Engineer: Which surface of the target does the binder cover?

Analyst: A helix of bacterial PurS, a subunit of phosphoribosylformylglycinamidine synthase, along with neighboring loops and strands. All structures and binding effects here are predictions; none is measured.

Engineer: The target sequence is MSRFRLVLHVEPRPGVLDPQGAATRRALEQLGFASVQAVRVGKEITLEVEAPDASEARRQVEEMVRVLLVNPSTESYRMELAETPGRNGSGAAANTTLGAGAR

The starting design, an 83-residue minibinder, is PSLAEIFFEELEKYMEHLVKKAREEIAKKGGGKIAEEFIREAKKDIISMYKRMVVLMKLWGVSEADLKEFKRKFLAKMKELFQ

What comes of P1Q with R52Q?

Analyst: The pair is favored by the calculation and becomes the best design so far. At the binder's tip, Gln1 keeps a backbone hydrogen bond to target Gln30 and adds a hydrogen bond to target Arg26. In helix 2, Gln52 retains only the backbone bond to target Gln20, giving up arginine's other contacts with Gln20 and Val41. Either mutation could be responsible.

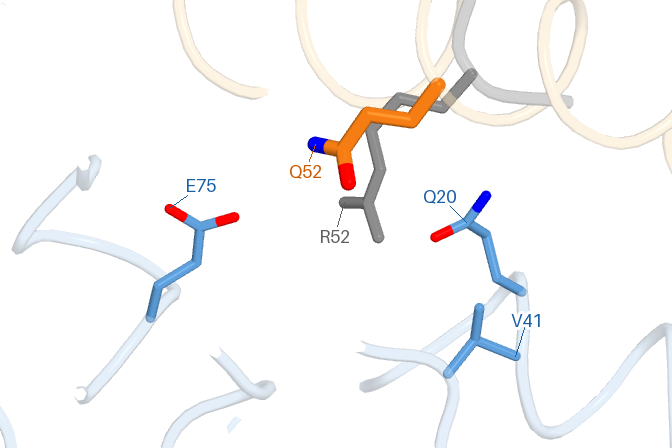
R52Q near target Gln20, Val41 and Glu75, with the old side chain gray, the new one orange and target residues blue. These views use one predicted model apiece and draw its polar contacts as dashes; the text follows the consensus of the predictions, so the two can differ.

Engineer: And E10D, in helix 1?

Analyst: It is predicted to be deleterious. Aspartate keeps the salt bridge to target Arg26 but no longer packs against it, and binder Gln1 loses its bond to that arginine. Glutamate's extra length seems to matter alongside its charge.

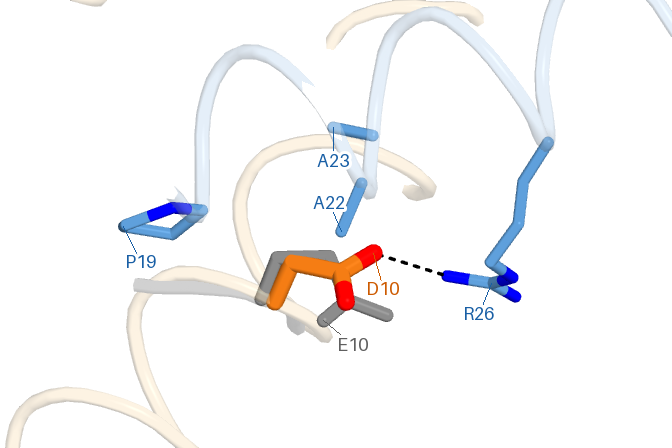
E10D with target Pro19, Ala22, Ala23 and Arg26.

Engineer: How about L3I, F7Y, E9M and M53E together?

Analyst: The calculation strongly disfavors them and cannot place the binder reliably. Previously, Leu3 grazes target Ala27, Phe7 rests on target Ala23, Glu9 pairs with target Arg26, and Met53 covers target Pro19 and Gln20. Losing a salt bridge while putting charge into a packed site could be costly, but no mutation is isolated.

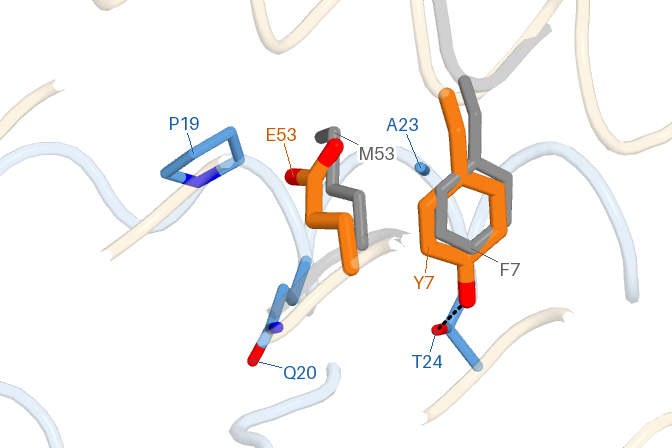
F7Y and M53E near target Pro19, Gln20, Ala23 and Thr24.

Engineer: What about E10P, Y14F, E41R and D45P?

Analyst: This variant is predicted to be highly deleterious. Binder Pro10 loses touch with target Arg26, Pro45 drops the hydrogen bond to target Asn71, and Arg41 makes no lasting contact. Binder Phe14 and Leu18 do gain packing on target Thr74. Prolines also disrupt helical hydrogen bonding, so both helices may suffer.

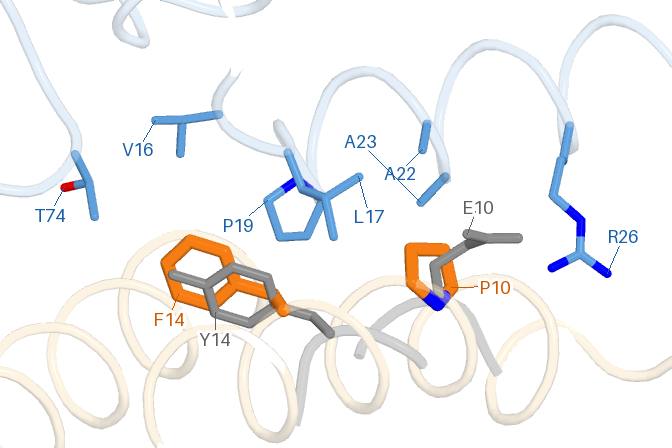
E10P and Y14F near target Leu17, Pro19, Arg26 and Thr74.

Engineer: And M53Q alone?

Analyst: It is disfavored by the calculation. Methionine packs against target Pro19 and Gln20, whereas glutamine keeps only Gln20. The proline ring probably prefers a nonpolar neighbor to an amide.

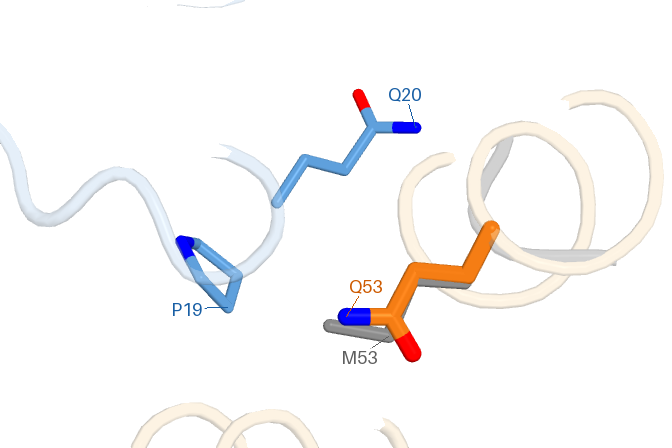
M53Q beside target Pro19 and Gln20.

Engineer: How does E9N with Y14F fare?

Analyst: The prediction is deleterious. Asn9 gives up the salt bridge to target Arg26, and binder Gln1 loses its bond there too. Phe14 covers target Leu17 and Pro19 as tyrosine does, so the lost charge pairing is the likelier cause.

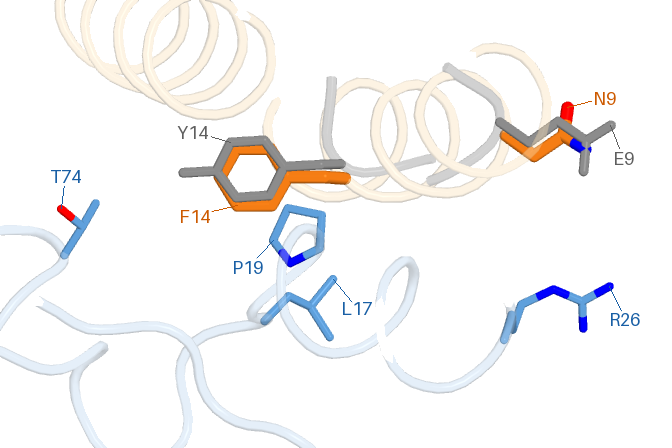
Y14F and E9N near target Leu17, Pro19, Arg26 and Thr74.

Engineer: What does Q52E do?

Analyst: It is predicted to be beneficial and joins the best design so far. The backbone bond to target Gln20 persists, while the new negative charge sits near target Glu75, which should repel it. Attraction to nearby target Lys43 might compensate, but no salt bridge appears in this variant, so the contacts leave the gain unexplained.

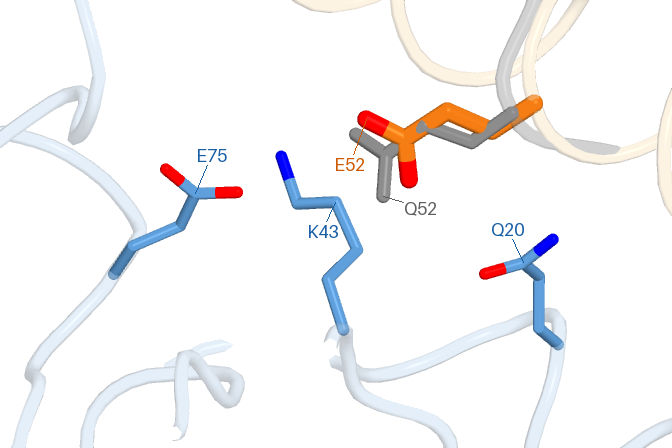
Q52E with target Gln20, Lys43 and Glu75.

Engineer: And Y14F with R40A?

Analyst: The pair comes out neutral in the calculation and is not kept. Phe14 preserves the packing on target Leu17 and Pro19, suggesting that tyrosine's hydroxyl is dispensable. Binder position 40 has no persistent target contact as either residue.

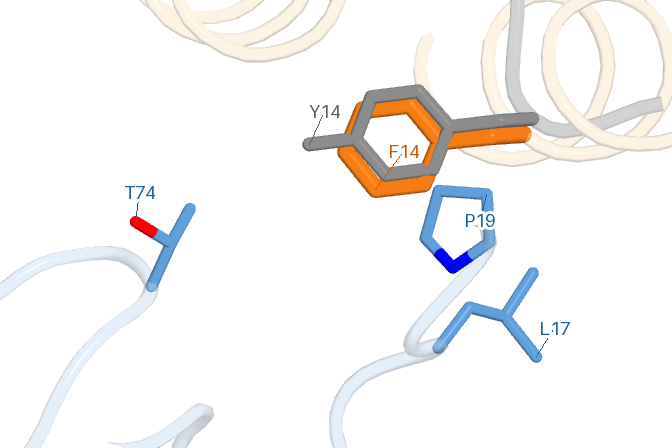
Y14F near target Leu17, Pro19 and Thr74.

Engineer: What about S48Q, in helix 2?

Analyst: It is predicted to be neutral, so the best design so far stands. Serine makes no steady contact, while the longer glutamine hydrogen-bonds to target Asn71 and Glu75. Binder Glu52 also gains a salt bridge to target Lys43. These new bonds may merely repay the cost of displacing water.

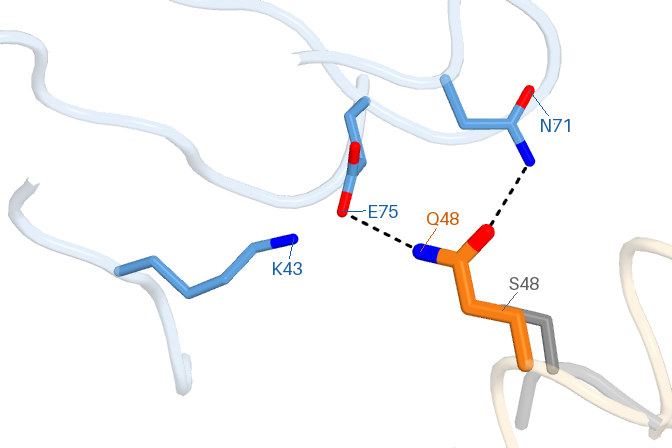
S48Q with target Lys43, Asn71 and Glu75.

Engineer: Suppose Q1Y, I6T, E10Y and M53S come together?

Analyst: They are heavily disfavored by the calculation, which finds no dependable binding arrangement. The original Gln1, Ile6 and Glu10 all engage target Arg26, and Met53 covers target Pro19. Removing an acid and making nonpolar side chains smaller and polar plausibly undermines both helices' grip, though individual shares are unknown.

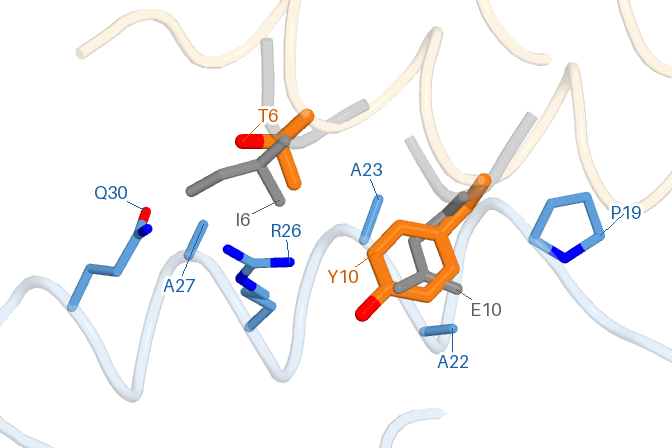
E10Y and I6T near target Pro19, Ala23, Arg26 and Ala27.

Engineer: And E52D with L56F?

Analyst: That combination is predicted to be deleterious. Asp52 keeps the backbone bond to target Gln20 and is no longer close to target Glu75. Phe56 packs on target Gln20 and Val41, which leucine only brushes. Both changes look helpful, so the contacts do not account for the loss.

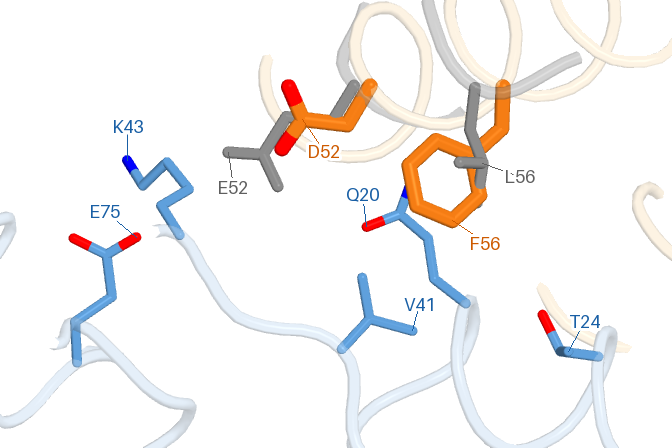
L56F and E52D near target Gln20, Val41, Lys43 and Glu75.

Engineer: What happens with Y14F, H17N, S48Q and W60F?

Analyst: The calculation favors this variant, and all four enter the best design so far. Binder Phe14, Asn17 and Phe60 maintain their predecessors' packing on target Leu17, Pro19 and Thr24. Gln48 bonds to target Asn71 and Glu75. Elsewhere, binder Lys21 bonds to the backbone of target Gly15, Glu52 pairs with target Lys43, and Leu56 packs on target Gln20, while Ile6 leaves target Ala27. Since Y14F and S48Q are neutral in earlier variants, the gain may come from H17N, W60F or the combination.

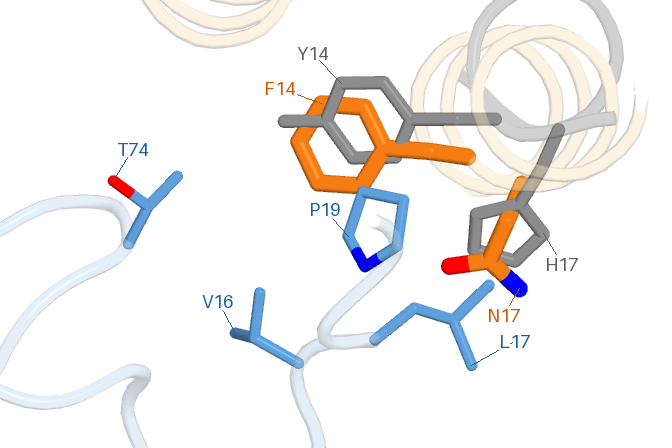
Y14F and H17N near target Val16, Leu17, Pro19 and Thr74.

Engineer: How about Q1P with F60K?

Analyst: A large deleterious effect is predicted. Proline cannot make glutamine's hydrogen bond to target Arg26, and lysine abandons the ring's packing on target Thr24. Binder Gln48 also loses its bonds to target Asn71 and Glu75. With both ends of the interface altered, neither mutation can be singled out.

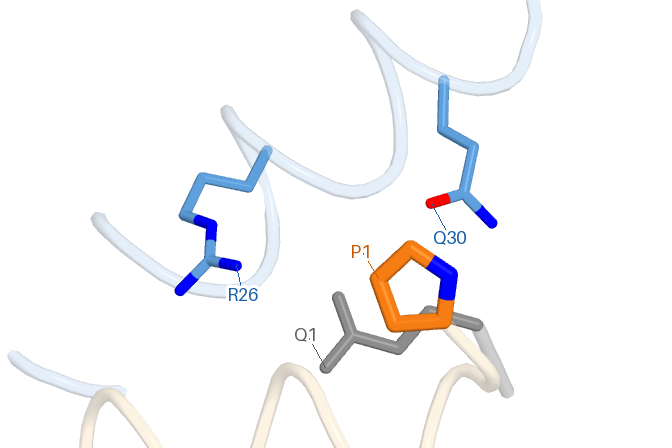
Q1P beside target Arg26 and Gln30.

Engineer: And S2T with D45N?

Analyst: The calculation is indifferent, and neither is retained. Binder position 2 still has no stable target contact. Asn45 keeps aspartate's contacts with target Asn71 and Thr74 and adds a hydrogen bond to target Ser73, suggesting that this site needs no negative charge.

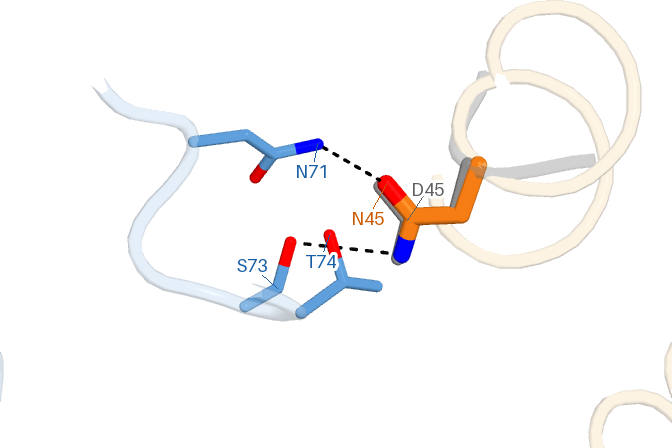
D45N with target Asn71, Ser73 and Thr74.

Engineer: What about R40A by itself?

Analyst: It is predicted to be neutral, and Arg40 stays. Neither side chain engages the target, which fits the unchanged result.

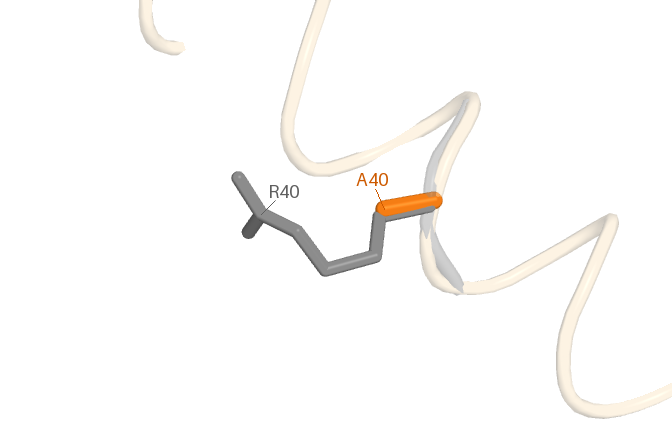
R40A, with no target residue close enough to draw.

Engineer: And M49R with E52R?

Analyst: They are strongly disfavored by the calculation, leaving the binder's placement uncertain. Met49 ordinarily packs on target Pro19 and Gln20, and Glu52 pairs with target Lys43. The arginines could bury one charge and set another against that lysine. The starting design accommodates Arg52, however, so that mutation alone may not explain so large a loss.

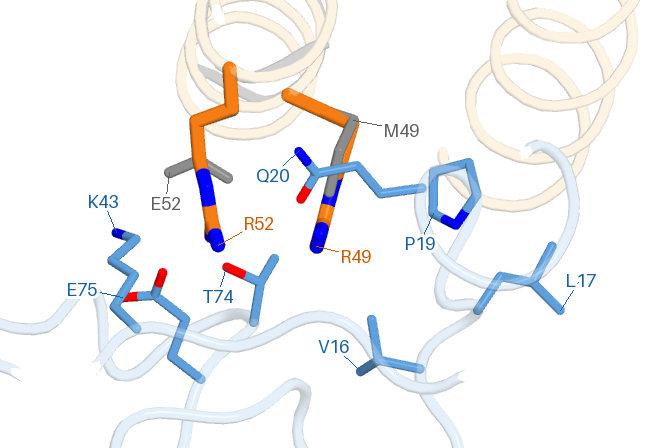
E52R and M49R, laid onto the earlier design's pose, near target Pro19, Gln20, Lys43 and Glu75.

Engineer: What does F14M with F60L give?

Analyst: The predicted effect is severely deleterious. Met14 keeps target Pro19 but loses target Leu17, Leu60 no longer holds target Thr24, and binder Lys21 loses its bond to target Gly15. Both replacements are nonpolar, so the broad shape of an aromatic ring seems important at one or both positions.

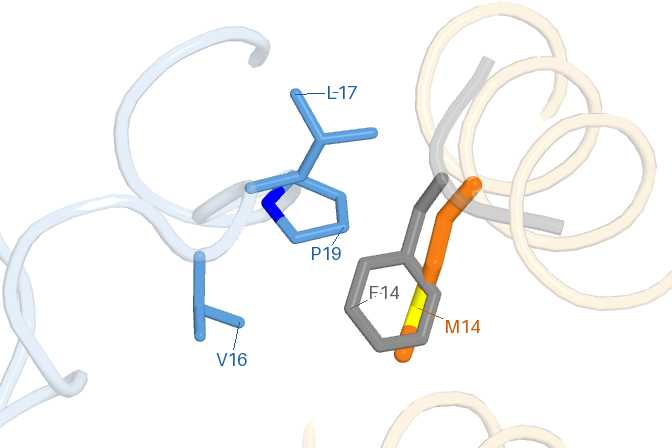
F14M near target Val16, Leu17 and Pro19.

Engineer: Which design is best overall?

Analyst: The one carrying P1Q, Y14F, H17N, S48Q, R52E and W60F. The calculation greatly favors it over the start and models its interface with confidence.

Its sequence is QSLAEIFFEELEKFMENLVKKAREEIAKKGGGKIAEEFIREAKKDIIQMYKEMVVLMKLFGVSEADLKEFKRKFLAKMKELFQ

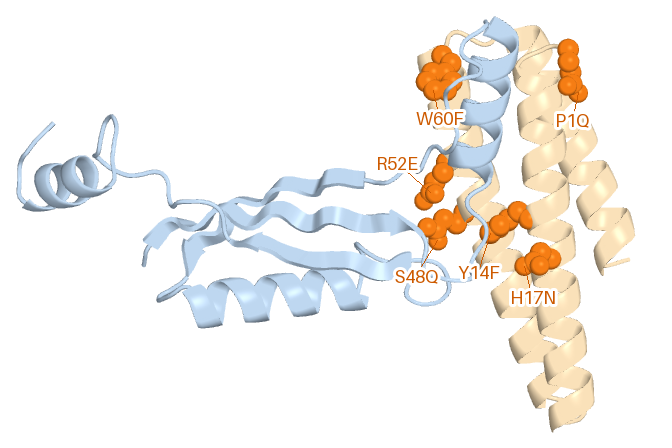
The final complex, with the target pale blue, the binder pale orange and side chains that differ from the start as orange spheres.

Engineer: What does this target want from a binder?

Analyst: The predictions favor surrounding target Arg26 with binder glutamates at 9 and 10 and glutamine at 1. They favor nonpolar cover for target Pro19, Gln20 and Ala23, supplied by binder Ile6, Phe7, Met49 and Met53. Aromatic rings suit binder position 14, against target Leu17 and Pro19, and position 60, against target Thr24. Glutamate is preferred to glutamine at binder position 52, near target Lys43. Polar binder residues at 45 and 48 suit the loop around target Asn71, though extra hydrogen bonds there bring no predicted gain by themselves.

The clearest things to avoid are shortening binder Glu10 and making Met53 polar. On the evidence of combined mutations, the predictions also discourage removing the acid at 9, putting prolines within the helices, charging the nonpolar contacts and giving up the aromatic rings.